# Edits to a minibinder against a bacterial acylphosphatase

The target is a bacterial acylphosphatase, a small enzyme that hydrolyses acyl phosphates. Its binding site is a β-strand available for backbone pairing, together with neighbouring residues. Every structure and binding outcome described here is computed, not measured.

Target sequence: MSTHVSHRDAWYAGNVQGVGFRAQVLGVARGYDVTGYVQNLADGRVYVHAEGDEGEVVAFIDQITRSLDGHIRGEEIKAFSGVRTCREFSIRR

Starting binder, 64 residues: MLLEYQANDKFYTFVLRPEPGVYELILFDKKNGDPNDFTLVRFIADSDEEGLAIAEEIIEEKSQ

The two are predicted to dock like this:
């Protein structure tokens, strides 16, 4: 119980690959105490995994949506609790 | 704005229109009593009719 943090898996569809989306997500992450990663998917979406205190993770995901609104045409977010799996926030291939 | 509430065997589901042209579908799994475990799908549609139709397709897909 005490080792669990909030998680968000997020999938972004739209004009999201090849437009600096992952770099912008990484920049947004610097403003929040979150760990996780951002990754391009083979189906053309961008995937974000975020972990941390619920307030930080919620604010981080909200800021991505606001900052990249012009690129995002659809998103799916799965919220859950789990153990921390990342030490930092990074770009994955 | 809430457009629709429904429940099936797996989910309580809500369809909202927070802004013109933008739709949100929120699913809470009935087997999991934790209100912090949910799925949110946000998408664009040209009308409430289209938005509700897309949401129904997603609900059906996730309910299988």
């Amino acid at each position: 119980m005490s080792t669990h943090v909030s998680h968000r898996d997020a999938w972004y569809a739209g004009n999201v690959q090849g437009v600096g989306f992952r770099a912008q997500v990484l920049g947004v992450a610097r403003g929040y105490d979150v760990t996780g990663y951002v990754q391009n998917l083979a189906d053309g979406r961008v995937y974000v995994h975020a972990e941390g205190d619920e307030g930080e993770v919620v604010a981080f995901i909200d800021q991505i949506t606001r900052s990249l609104d012009g690129h995002i045409r659809g998103e799916e977010i799965k919220a859950f609790s789990g153990v921390r799996t990342c030490r930092e926030f990074s770009i994955r291939r | 704005m809430l457009l629709e509430y429904q429940a099936n065997d797996k989910f309580y589901t809500f369809v909202l229109r927070p802004e013109p042209g933008v739709y949100e579908l929120i699913l809470f799994d009935k087997k999991n009593g934790d209100p912090n475990d949910f799925t949110l799908v946000r998408f664009i549609a040209d009308s409430d009719e289209e938005g509700l139709a897309i949401a129904e397709e997603i609900i059906e897909e996730k309910s299988q």

In the starting model, the binder's fourth strand runs alongside the target strand, with binder F38, L40 and R42 forming backbone hydrogen bonds to target A79, I77 and E75, respectively. Binder T39 and V41 rest against target E76, and binder loop residue D37 against target F80. Salt bridges join binder R42 to target E75, and K62 in the binder's helix to target E76.

Each mutant is made from, and compared with, the best design so far, called the incumbent. All edits are to the binder.

## K62->E

Following K62->E, the target is predicted to be bound less well than by the incumbent. The helix loses its salt bridge to target E76 and places a negative charge beside that glutamate, probably turning attraction into repulsion. The edit is dropped.

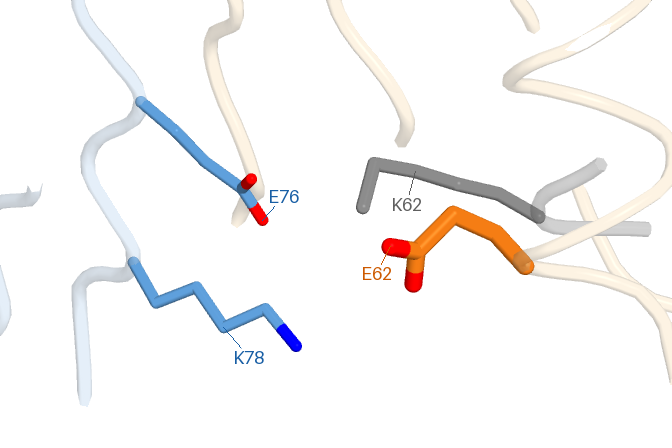
Binder edit K62->E near target E76 and K78, with the old side chain gray, the new one orange and target residues blue. Throughout, dashed lines are the polar contacts of just the one model drawn; the text follows the consensus of the predictions, so the two can differ.

## R42->H + K62->H

R42->H + K62->H makes predicted binding weaker. Position 42 keeps its backbone pairing, but the salt bridges to target E75 and E76 become hydrogen bonds. Histidine is mostly uncharged at neutral pH, so it is plausibly a poorer partner for these carboxylates. Neither edit is kept.

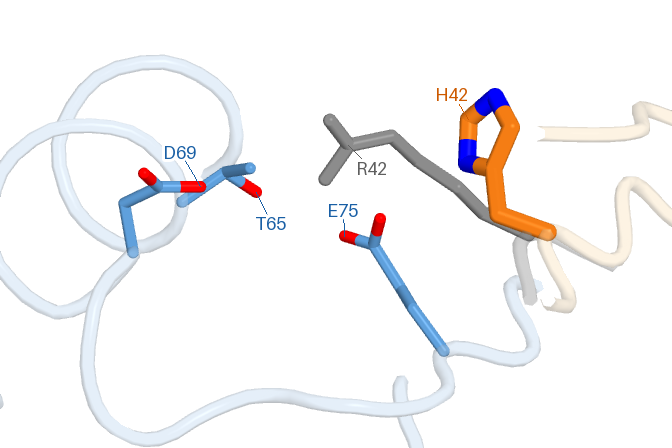
R42->H with target T65, D69 and E75.

## L40->E + K62->R

With L40->E + K62->R, the binder likely ranks below the incumbent. Binder E40 still pairs with the backbone of target I77, and R62 preserves the salt bridge to target E76, so the contacts leave the decline unexplained. A carboxylate may be poorly suited to lie beside the nonpolar isoleucine. The mutant is discarded.

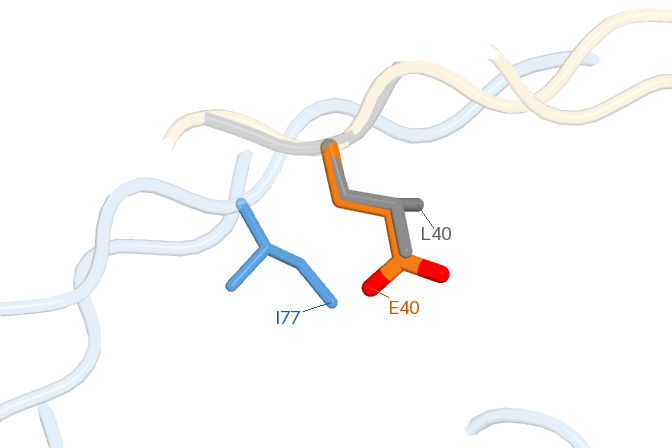
L40->E beside target I77.

## V41->G

With V41->G in place, modelled binding is far weaker than for the incumbent. The valine lies against target E76, whereas the mutant cannot be placed reliably on the target. Glycine removes that packing surface and probably loosens the pairing strand. Valine stays.

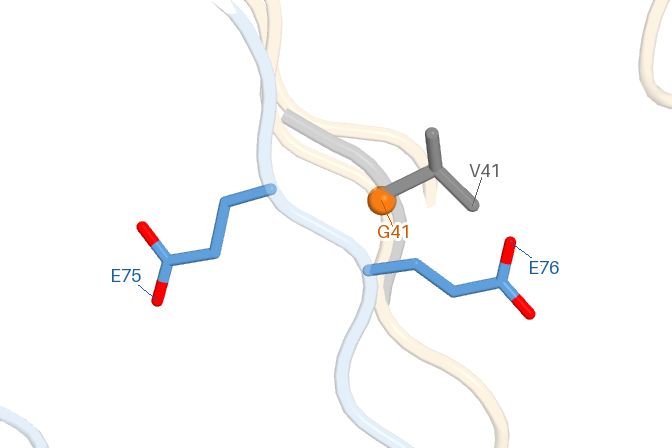
V41->G near target E75 and E76.

## V41->R + R42->H + F43->D

Following V41->R + R42->H + F43->D, the target is expected to be bound less well than by the incumbent. Binder R41 adds a salt bridge to its packing on target E76, and binder L40 gains contact with the side of target I77. However, H42 trades the salt bridge to target E75 for a hydrogen bond. D43, like the phenylalanine, only grazes target R73. The lost bridge or the added acid may outweigh the gains, and the starting design remains the incumbent.

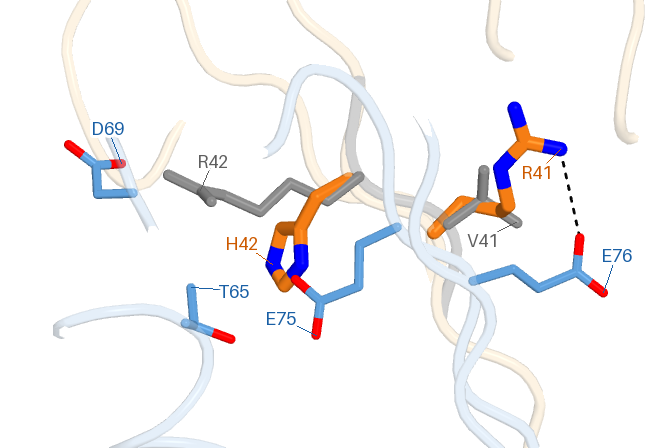
R42->H and V41->R with target T65, D69, E75 and E76.

## D37->V

D37->V makes computed binding stronger. The aspartate in this loop rests on target F80, while valine only brushes target A79 and F80. Further along, binder L40 now packs against target I77. The benefit may therefore be indirect, arising from a better-seated strand or from removing negative charge near an acidic site. This mutant becomes the incumbent.

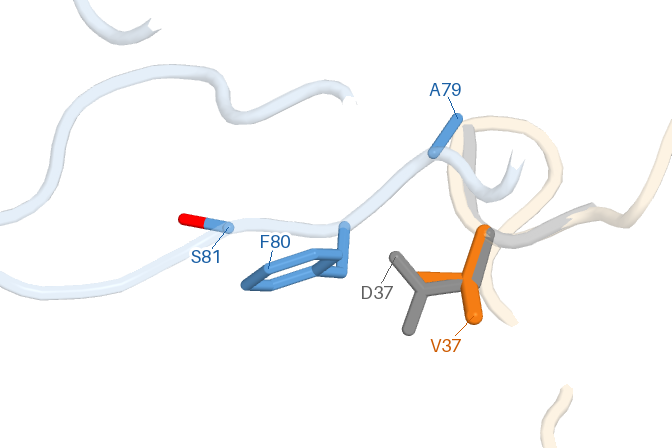
D37->V near target A79, F80 and S81.

## V41->Y + R42->K + K62->N

With V41->Y + R42->K + K62->N, the binder likely ranks far below the incumbent. Y41 still lies against target E76, and K42 keeps its backbone bond and packing with target E75, but not the salt bridge. N62 makes no lasting contact, and binder T39 loses its packing on target E76. Losing the charge pairing with both glutamates is a plausible cause, although no edit can be singled out. None is kept.

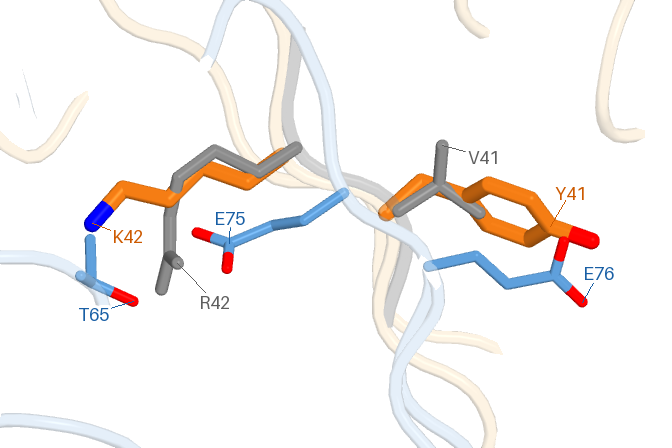
R42->K and V41->Y with target T65, E75 and E76.

## P20->E + K62->R

With P20->E + K62->R in place, predicted binding is about the same as for the incumbent. Binder loop position 20 has no persistent target contact with either residue, and arginine reproduces the lysine's salt bridge to target E76. The incumbent stands.

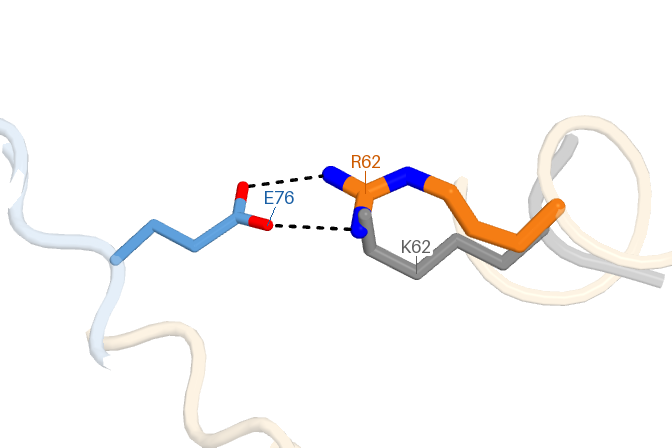
K62->R beside target E76.

## L40->M + I44->K

Following L40->M + I44->K, the target is predicted to be bound better than by the incumbent. Methionine retains the leucine's backbone bond and nonpolar packing with target I77. Further along the binder strand, position 44 exchanges packing on target R73 for a hydrogen bond to the backbone of target I72. Either the flexible methionine or the lysine's polar reach could account for the gain. Both edits join D37->V in the incumbent.

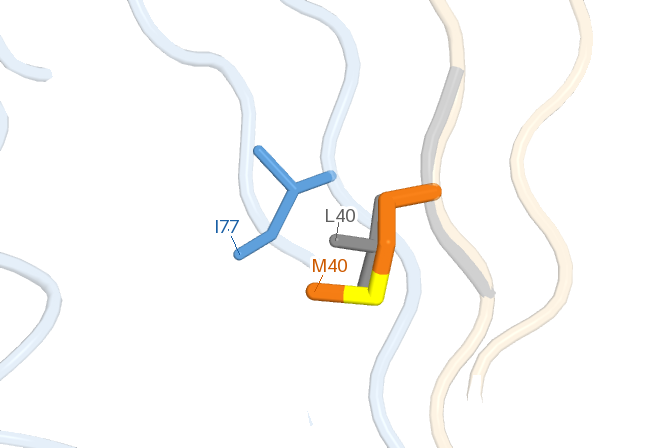
L40->M beside target I77.

## K62->R

K62->R alone makes essentially no difference to modelled binding. The salt bridge to target E76 persists, suggesting that either long, positive side chain serves here. By inference, E40 is the likelier liability in the earlier L40->E + K62->R mutant. Lysine is retained.

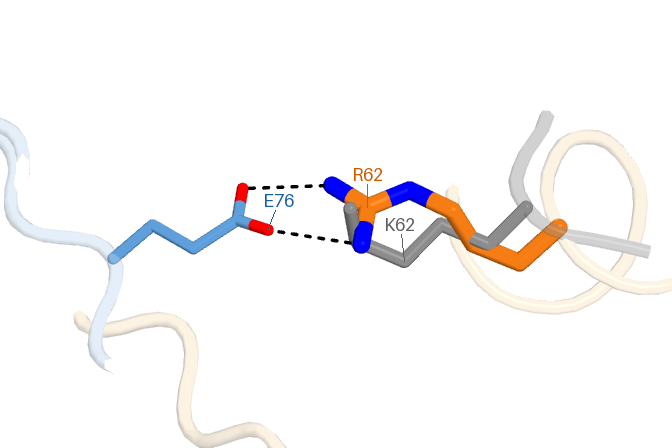
K62->R with target E76.

## F38->W + M40->E + R42->E

With F38->W + M40->E + R42->E, the binder likely ranks far below the incumbent. The original residues pair with and pack against target A79, I77 and E75, but the mutant has no dependable bound arrangement. Extra bulk beside the alanine, charge beside the isoleucine and repulsion from the glutamate could each contribute. The edits are rejected.

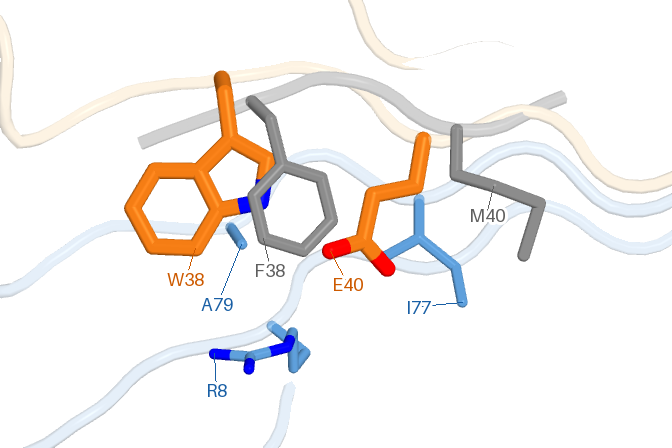
F38->W and M40->E with target R8, I77 and A79.

## F38->K + R42->P + K44->L

With F38->K + R42->P + K44->L in place, binding is predicted to be much weaker than for the incumbent. The replaced residues engage target A79, E75 and I72, and without them the binder's placement is uncertain. Proline lacks the amide hydrogen used in strand pairing, K38 gives up an aromatic surface, and L44 has no side-chain hydrogen-bond donor. Any of these may matter, and the incumbent is unchanged.

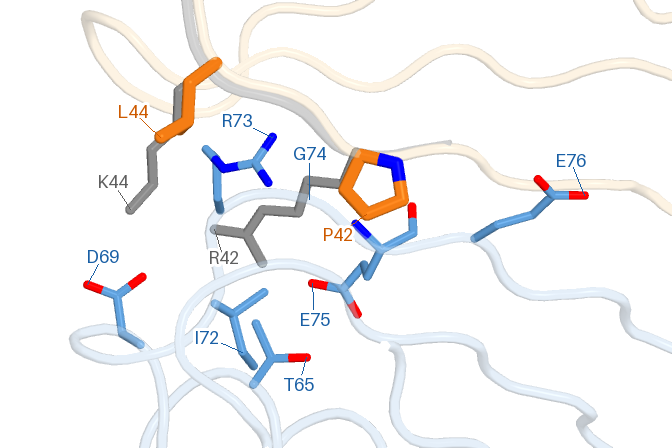
R42->P and K44->L, laid onto the earlier design's pose, with target T65, D69 and I72 through E76.

## N36->K + V41->I + F43->R

Following N36->K + V41->I + F43->R, the target is expected to be bound better than by the incumbent. Binder loop residue N36 only skims target E54, A79 and F80, whereas lysine lies against E54 and forms a salt bridge with it. I41 keeps the packing on target E76 with another β-branched side chain, and R43 remains at the margin of target R73 and G74, now also E75. The new bridge is the most visible explanation, though its effect is not isolated. All three edits are carried forward.

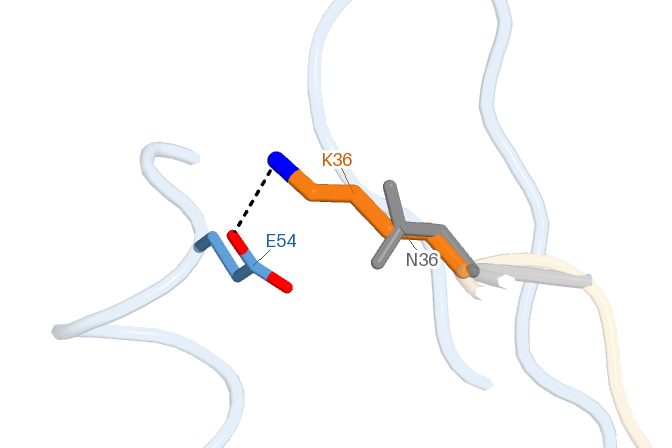
N36->K beside target E54.

## I41->M + K62->Y

I41->M + K62->Y makes computed binding weaker. Methionine still rests on target E76, but tyrosine offers that residue a hydrogen bond in place of a salt bridge. Removing the lysine's like-charge approach to target K78, and gaining a hydrogen bond from binder R43 to the backbone of target E75, apparently fail to compensate. Lost β-branching at position 41 may also contribute. Neither edit is adopted.

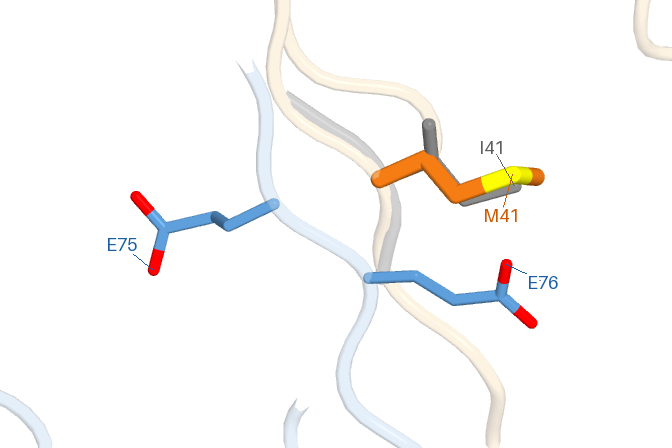
I41->M near target E75 and E76.

## R43->D

With R43->D, the binder likely ranks far below the incumbent. The arginine has only glancing contact with target R73, G74 and E75, yet the mutant yields no reliable complex. Direct contacts do not explain so large a loss. Aspartate is a poor strand former and may also be repelled by the nearby target glutamates, which would fit the decline of the earlier mutant containing D43. Arginine stays.

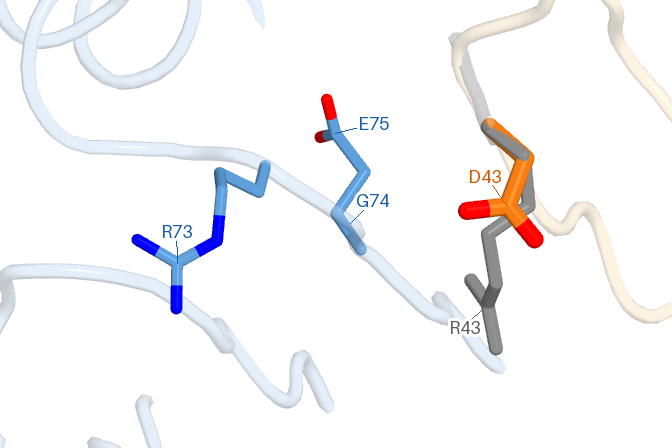
R43->D, laid onto the earlier design's pose, with target R73, G74 and E75.

## R42->Q

With R42->Q in place, modelled binding is weaker than for the incumbent. Glutamine keeps the backbone bond to target E75 but loses the packing and the salt bridge. This single edit suggests that the arginine side chain contributes beyond strand pairing. It is not carried forward.

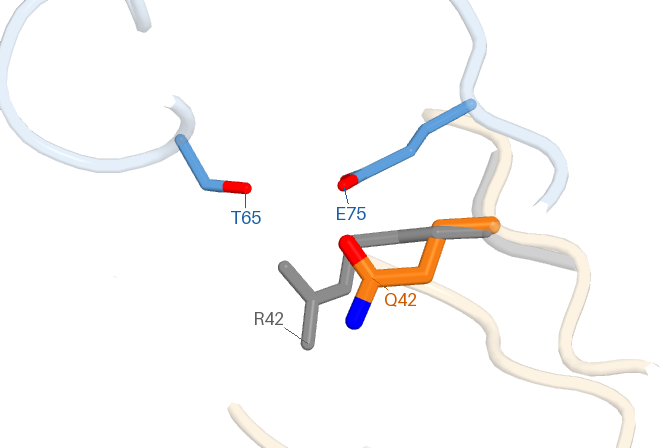
R42->Q with target T65 and E75.

## D37->V + L40->M + I44->K + N36->K + V41->I + F43->R

The best design overall carries these edits. It is predicted to bind far better than the starting design, and its interface is modelled with confidence.

Final sequence: MLLEYQANDKFYTFVLRPEPGVYELILFDKKNGDPKVFTMIRRKADSDEEGLAIAEEIIEEKSQ

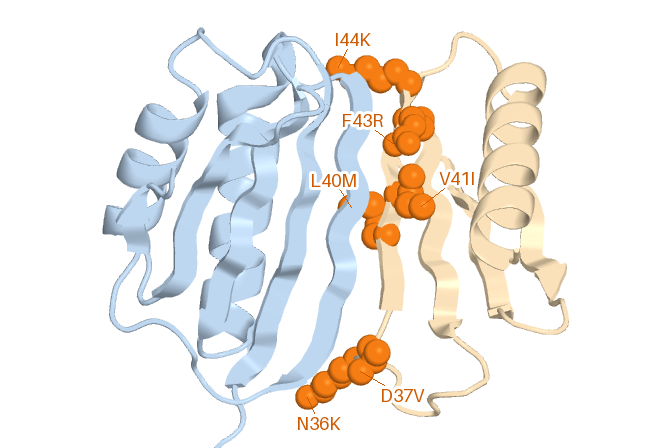
The whole final complex, with the target pale blue, the binder pale orange and side chains that differ from the start as orange spheres.

## What the target wants from a binder

The predictions favor a binder strand whose positions 38, 40 and 42 pair with the backbone of target A79, I77 and E75. Uncharged side chains supply much of the packing: binder F38 on target A79, M40 on target I77, T39 on target E76 and K78, and a β-branched valine or isoleucine at 41 on target E76.

Around this strand, they favor positive side chains facing the target's acids. These are arginine at binder position 42 for E75, and lysine or arginine at 62 for E76. In the final model, binder K36 also bridges to target E54, while binder K44 bridges to target D69 and bonds to the backbone of target I72, although both lysines arrive alongside other edits.

The predictions disfavor glycine at binder position 41, acids at 43 and 62, and loss of the salt bridges from 42 or 62. On the less direct evidence of combined edits, acids at 40 or 42 and proline within the pairing strand are also best avoided.